Interviewer: The target is an HU family DNA-binding protein, or possibly one domain of it: MTKEEMISHMSENSGITKKQAATALDAFMEGVTSQLKEDTKVSFSGFGTFSVSHRKARTGRNPQTGAAIEIPATKVPVFKAGKRLKEAIRK

The starting antibody Fv, numbered sequentially along each chain, is: VH: QVQLQESGGGLVNLGGSMTLSCVASGFTFDEYRMSWVRQTPEKTLELVAAILGIWSSPYYPDTLKGRVTISRDNAKKTLYLQMSSLNFEDTALYYCARLQPGEKALAYWGQGTTVTVSS VL: DIELTQSPPSLPVSLGDQVSISCRSSQSLAEDDGTNILHWYLQKPGQSPKLVIYKASNRASGVPDRFSGSGSGTDFTLKISRVAAEDLGLYFCSQSLLRPVTFGSGTKLEIK

Predicted starting complex, target first:
Amino acid sequence: MTKEEMISHMSENSGITKKQAATALDAFMEGVTSQLKEDTKVSFSGFGTFSVSHRKARTGRNPQTGAAIEIPATKVPVFKAGKRLKEAIRK
Amino acid sequence: QVQLQESGGGLVNLGGSMTLSCVASGFTFDEYRMSWVRQTPEKTLELVAAILGIWSSPYYPDTLKGRVTISRDNAKKTLYLQMSSLNFEDTALYYCARLQPGEKALAYWGQGTTVTVSS
Amino acid sequence: DIELTQSPPSLPVSLGDQVSISCRSSQSLAEDDGTNILHWYLQKPGQSPKLVIYKASNRASGVPDRFSGSGSGTDFTLKISRVAAEDLGLYFCSQSLLRPVTFGSGTKLEIK
């Protein structure tokens, strides 16, 4: 399913124009992005939670030389599915 | 072939309650927006309620909010309409209808079930 | 809610006539791409409504080519060339651009 197909789905099933659906979808993605930049979770009960996973900086080793190397801290966006979503897929 | 079969209509007293059913076949029921549309004795068509899946709230026109409830049982492929505090304006032929994606139109209708409110 | 004003309320005809039914919307039914979310239904005596035209000008499956739809924005027309007996009944326009779905008051096509 493409973004355009999702917009049509939203328009048809919410009784709104495609322009309104597109604007709402863009606002959703911008809202999630904005919250994750602030290290804040976005939670939808039963559906799931968007959050940021933090990995600490650490020291590793070069496998060819054995020398210490620095592995920088990283941030990754993650989604954890909620119970109702998991159950809907199992059926 | 898409089929929609309404039932549960009949004669009901003023102020009473009733539940209509619509059994669906010939398509993947849980994928489609379903609606109840009624036709008055004057032949006017009006939306009563609509529903899409488990994630969205049902939709009701303002004039009917608080008196009607739409629900669906996807396992039984059945759409329901519960109505309460019935008045004479609720006398109508009640249709179950399916939205057709792409057309954005109610392309499939059942044969209807008649509700008659009397005193 | 979007109101649809349909005219005439009754159309007495002879078989073989050409007729036109008008539907006017209280606001534009056009999407940005120019698609108009206005539909036409026929309800034959004793039957449920059936889709005839969707999105102003597209014939539904199985609808004869003597049916055509036209118009845009707020003004729409259903035209039937060479009316046949199976075309008699109640015609409704309907919009689904914005919820709730609304219907015109109907036009009864009947033999004079």

Designer: Every structure and every effect on binding here is computed, not measured.

Interviewer: In the first trial, is VH W55E together with VL D32Q harmful or helpful?

Designer: Very harmful, the prediction says. In the baseline, VH W55 in CDR-H2 rests against the target's G46, F47, R84 and L85, while VL D32 in CDR-L1 forms a salt bridge with target K19. The variant cannot be placed reliably, so its contacts are unknown. Putting a charge against a partly hydrophobic patch could hurt, as could neutralizing the partner of K19.

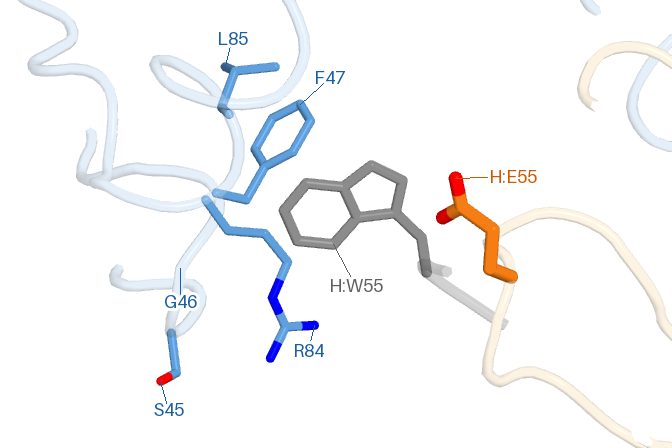
VH W55E, overlaid on the baseline pose, near target S45, G46, F47, R84 and L85, with the old side chain gray, the new one orange and target residues blue. Dashes in these pictures mark polar contacts in a single prediction; some don't hold up in repeat predictions, and the text doesn't count them.

Interviewer: Is VL D32E alone likely to harm binding?

Designer: No, it is predicted to be neutral. Glutamate keeps the salt bridge to target K19 and also lies against that lysine. The site seems to accept either length of acidic side chain. The baseline keeps its aspartate.

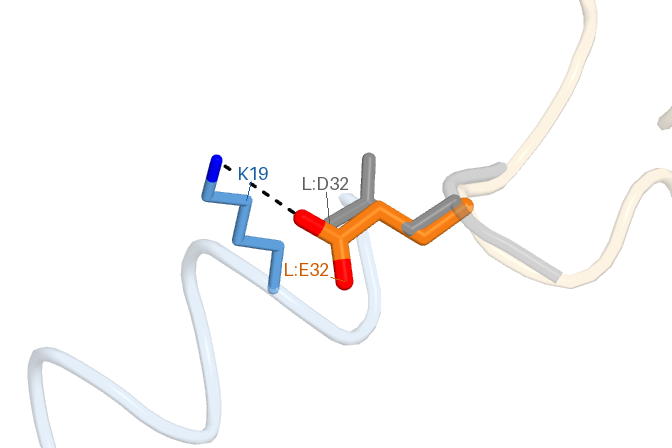
VL D32E beside target K19.

Interviewer: Do VH L52N and VL E31R make this a weaker binder?

Designer: Yes, weaker in the prediction. VH L52 in CDR-H2 normally touches target N13. VL E31 in CDR-L1 nestles against target T17 and K18 and hydrogen bonds to the K18 backbone. No dependable pose emerges for the pair. Arginine cannot accept that hydrogen bond and brings positive charge toward target K18 and K19, though losing leucine's nonpolar contact may matter too.

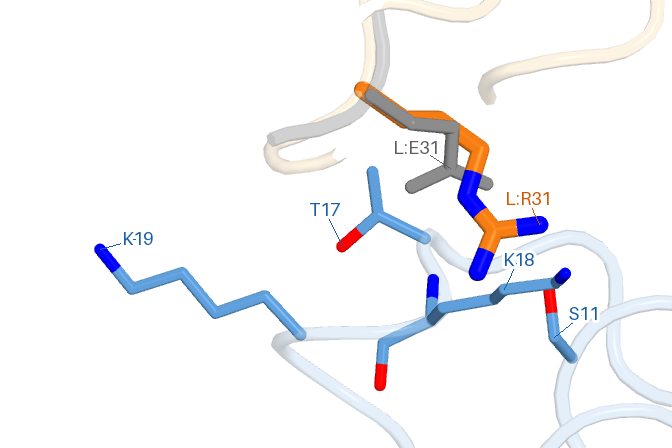
VL E31R, overlaid on the baseline pose, near target S11, T17, K18 and K19.

Interviewer: Does the antibody bind better with VH I54P and VH L99Y?

Designer: No, it is expected to bind far worse. In the baseline, VH I54 in CDR-H2 leans on target R84, and VH L99 in CDR-H3 on target E12. The variant's placement is uncertain. Proline may distort the loop that carries VH W55, or tyrosine may be too bulky beside E12; this trial cannot separate the two.

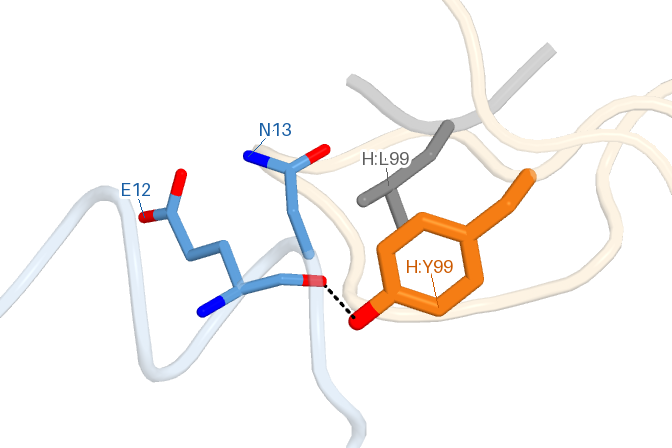
VH L99Y near target E12 and N13.

Interviewer: Tell me whether VH R33Y with VL L98I leaves binding better or worse than the baseline.

Designer: Neither; predicted binding is about equal. VH R33 in CDR-H1 touches target N13 and hydrogen bonds to its backbone, and tyrosine keeps the contact without the bond. In CDR-L3, VL L98 only grazes target G15, I16, T17 and Q20, whereas isoleucine settles against T17. Either both mutations matter little or a loss offsets a gain. Neither is kept.

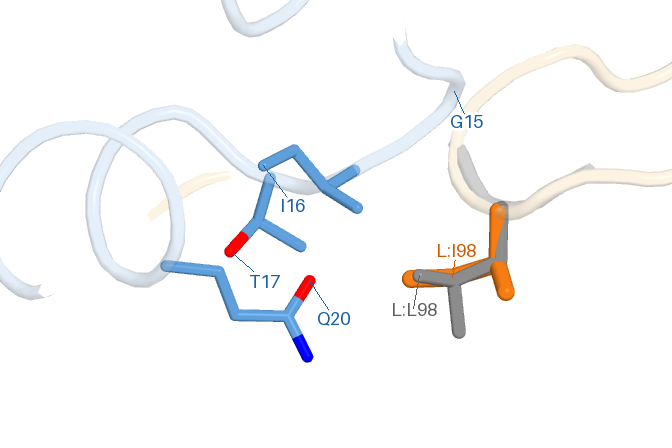
VL L98I near target G15, I16, T17 and Q20.

Interviewer: Is VH W55F harmful or helpful?

Designer: Neither, according to the prediction. Phenylalanine still meets target F47 and R84, while giving up tryptophan's contacts with G46 and L85. That suggests an aromatic ring against F47 and R84 supplies most of what this position offers. Tryptophan stays in the baseline.

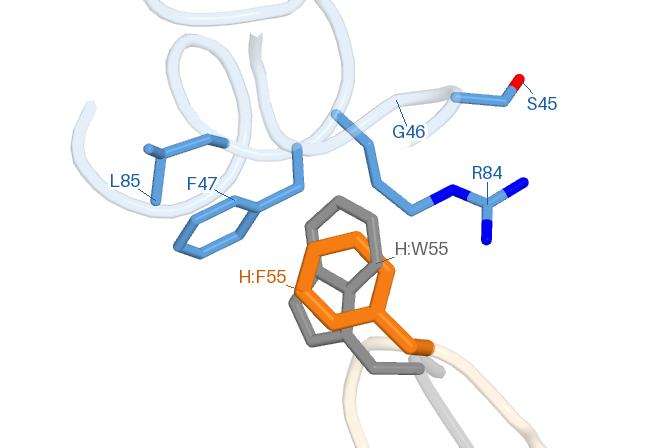
VH W55F near target S45, G46, F47, R84 and L85.

Interviewer: Are VH G102N and VL L97G likely to harm binding?

Designer: Yes, the predicted harm is large. The backbone of VH G102 in CDR-H3 normally hydrogen bonds to target E12, and VL L97 in CDR-L3 covers target T17. With both replaced, there is no trustworthy pose. One mutation adds a side chain where there may be no room, and the other strips away a nonpolar contact. Either could be responsible.

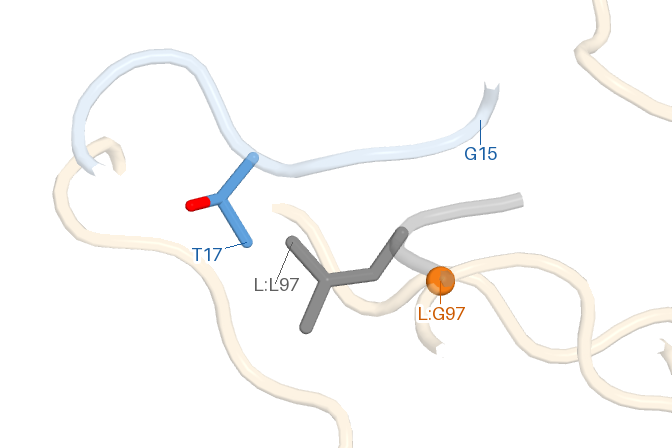
VL L97G near target G15 and T17.

Interviewer: Could you tell me whether VH P101N with VL R99S weakens binding?

Designer: Yes, the prediction is a weaker binder. VH P101 in CDR-H3 just brushes target E12, and asparagine is similarly peripheral to E12 and N13. In CDR-L3, serine preserves the backbone-to-backbone hydrogen bond between VL R99 and target G15, but loses arginine's packing against that glycine. The cost may come from that lost contact, or from CDR-H3 loosening without its proline.

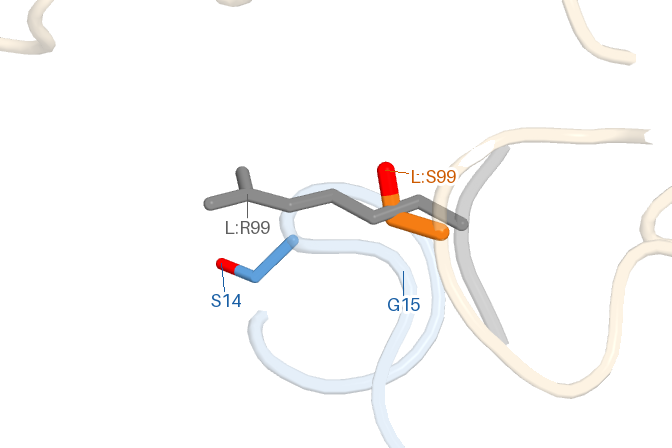
VL R99S near target S14 and G15.

Interviewer: Does the antibody bind better with VL E31T?

Designer: No, the modelled binding is far worse. Glutamate's contacts with target T17 and K18, including the hydrogen bond to the K18 backbone, give way to an uncertain pose. Threonine is shorter and uncharged, so it plausibly lacks both the reach and the attraction to nearby lysines. The arginine variant fits that reading, since it also removes the carboxylate.

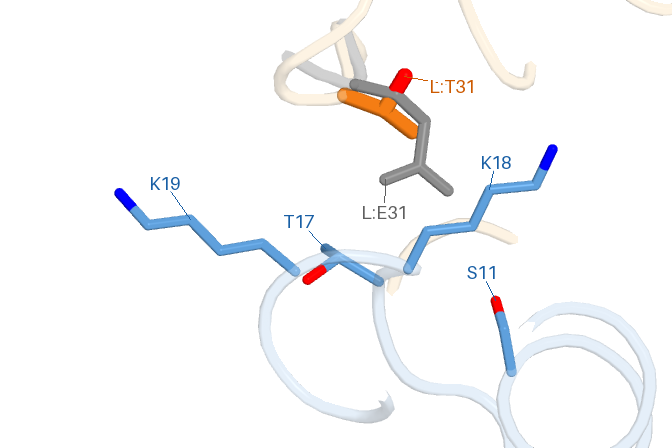
VL E31T, overlaid on the baseline pose, near target S11, T17, K18 and K19.

Interviewer: Does VL D32N leave binding better or worse than the baseline?

Designer: Far worse, as predicted here. Asparagine has nearly the shape of aspartate but cannot form its salt bridge with target K19, and the complex no longer has a reliable arrangement. Since glutamate is tolerated, I infer that negative charge matters more than exact shape. The glutamine in the first trial lacks that charge too.

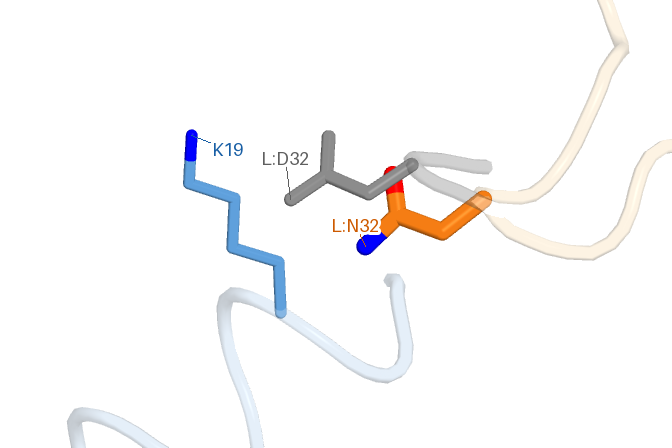
VL D32N beside target K19.

Interviewer: Is VH G102I harmful or helpful?

Designer: Very harmful, going by the prediction. Glycine offers its backbone to target E12, whereas the isoleucine variant finds no convincing pose. A side chain may obstruct that close approach, or the loop may need a bend that favors glycine. Either explanation would also fit the earlier variant with asparagine here.

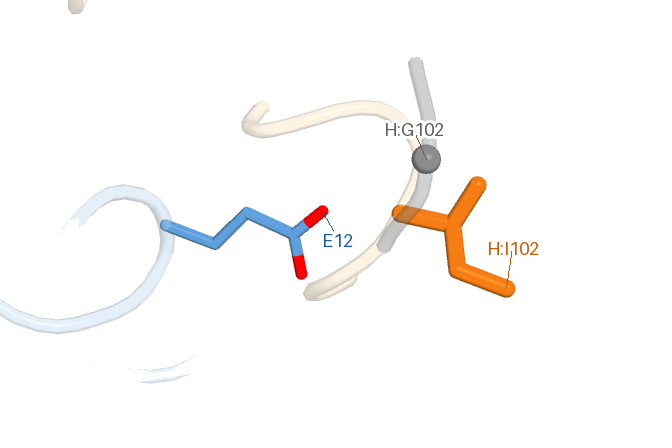
VH G102I near target E12.

Interviewer: Are VH S56K and VH K104R likely to harm binding?

Designer: No, they are predicted to be strongly beneficial, and the pair becomes the new baseline. VH K104 in CDR-H3 already hydrogen bonds to target S11 and the I16 backbone, and lies along E12. Arginine retains all of this and adds a bond to the S11 backbone, as its broad guanidinium group can donate in several directions. In CDR-H2, VH S56 has no consistent target contact, and lysine only skims target R84. Meanwhile, VH W55 loses touch with target L85. The contacts point toward arginine as the contributor, but neither mutation is tested alone.

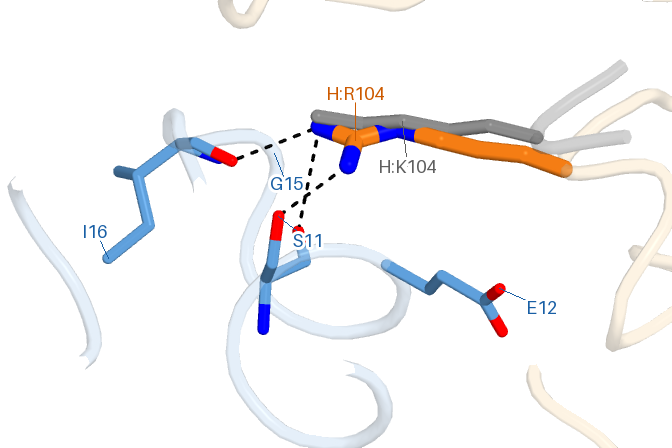
VH K104R near target S11, E12, G15 and I16.

Interviewer: Do VH W55N and VH L99N make that baseline a weaker binder?

Designer: Yes, much weaker in the prediction. In this baseline, VH W55 sits against target G46, F47 and R84, while VH L99 makes only glancing contact with E12 and N13. The variant cannot be positioned with confidence. I suspect the missing ring, given the results with phenylalanine and glutamate, but both variants with a polar replacement there carry another mutation. VH L99 might also support its own loop.

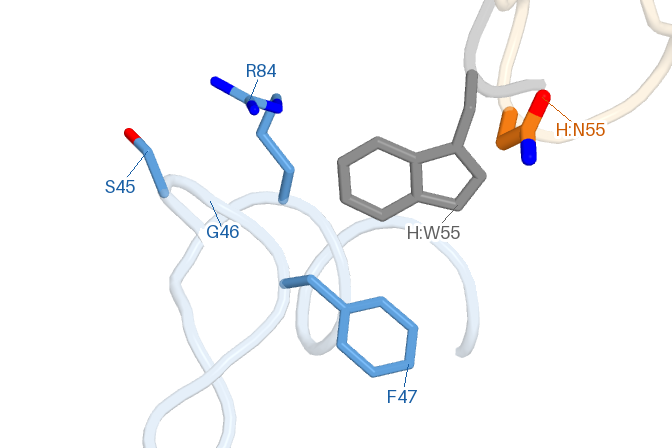
VH W55N near target S45, G46, F47 and R84.

Interviewer: Does the antibody bind better with VH R33Q?

Designer: Yes, predicted binding improves, and this mutation joins the baseline. Glutamine keeps arginine's hydrogen bond to the target N13 backbone and replaces packing with a hydrogen bond to the N13 side chain. An amide can both donate and accept, which suits an asparagine partner and may explain a gain not seen in the tyrosine variant. VL R99 adjusts too, trading a hydrogen bond to the target S14 backbone for one to the N13 backbone, and coming to rest against S14.

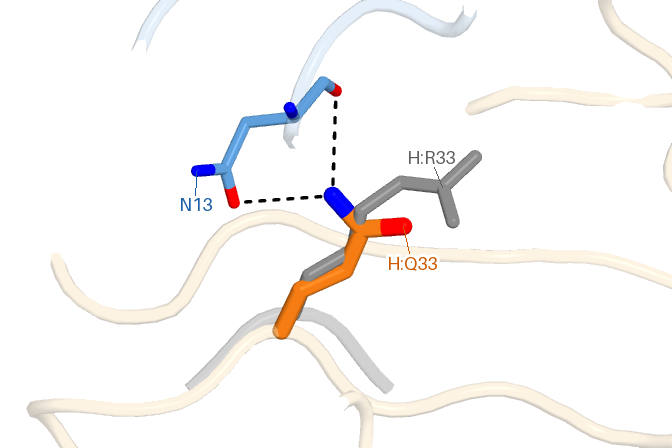
VH R33Q beside target N13.

Interviewer: Tell me whether VH L52M with VL D32G leaves binding better or worse than the baseline.

Designer: Worse, by the prediction, so neither is kept. Methionine touches target N13 as leucine does. VL D32 is by now only lightly in contact with target K19, and glycine makes no lasting contact. Elsewhere, the VH I54 backbone gains a hydrogen bond to target R84, and VL D33 gains a salt bridge with target K18. These contacts do not readily explain the decline. Lost negative charge would fit the other mutations at VL D32, but methionine could contribute.

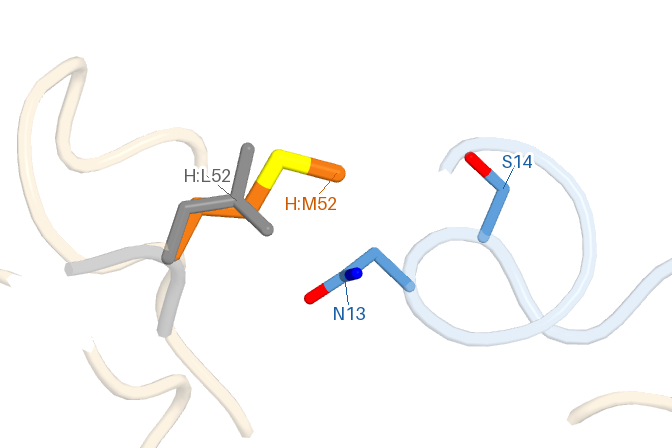
VH L52M near target N13 and S14.

Interviewer: Which design comes out best overall?

Designer: The one carrying VH R33Q, S56K and K104R, which has a confidently modelled interface and is predicted to bind far better than the start: VH: QVQLQESGGGLVNLGGSMTLSCVASGFTFDEYQMSWVRQTPEKTLELVAAILGIWKSPYYPDTLKGRVTISRDNAKKTLYLQMSSLNFEDTALYYCARLQPGERALAYWGQGTTVTVSS VL: DIELTQSPPSLPVSLGDQVSISCRSSQSLAEDDGTNILHWYLQKPGQSPKLVIYKASNRASGVPDRFSGSGSGTDFTLKISRVAAEDLGLYFCSQSLLRPVTFGSGTKLEIK

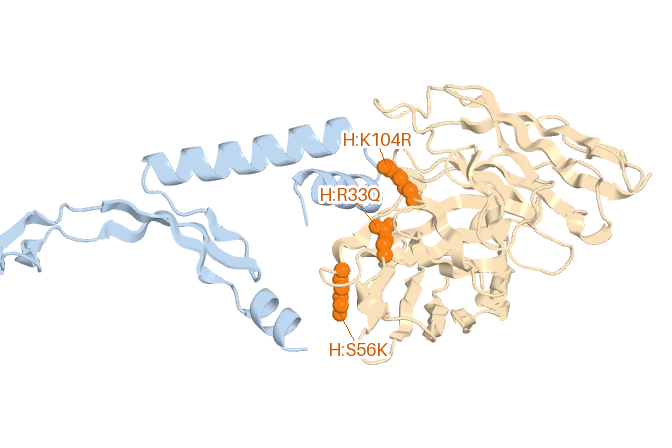
The final complex, with the target pale blue, the binder pale orange and side chains that differ from the start as orange spheres.

Interviewer: What does this target want from a binder?

Designer: The predictions favor hydrogen bonds to the target's S11 to I16 stretch, where a helix runs into a loop. That means glutamine at VH 33 for N13, glycine at VH 102 for E12, and arginine at VH 104 for S11 and I16, though that arginine's benefit is seen only alongside VH K56. VL R99 adds bonds to the N13 and G15 backbones.

They also favor an aromatic ring at VH 55 against target F47 and R84, glutamate at VL 31 by T17 and K18, and either acidic residue at VL 32 near K19. Leucines at VH 52, VL 97 and VL 98 supply nonpolar contact with N13, T17 and I16, respectively.

The clearest things to avoid are removing the negative charge at VL 31 or 32 and adding bulk at VH 102. Polar replacements at VH 55, proline at VH 54, and shrinking VL 97 or 99 also look unfavorable, although that evidence comes only from paired mutations.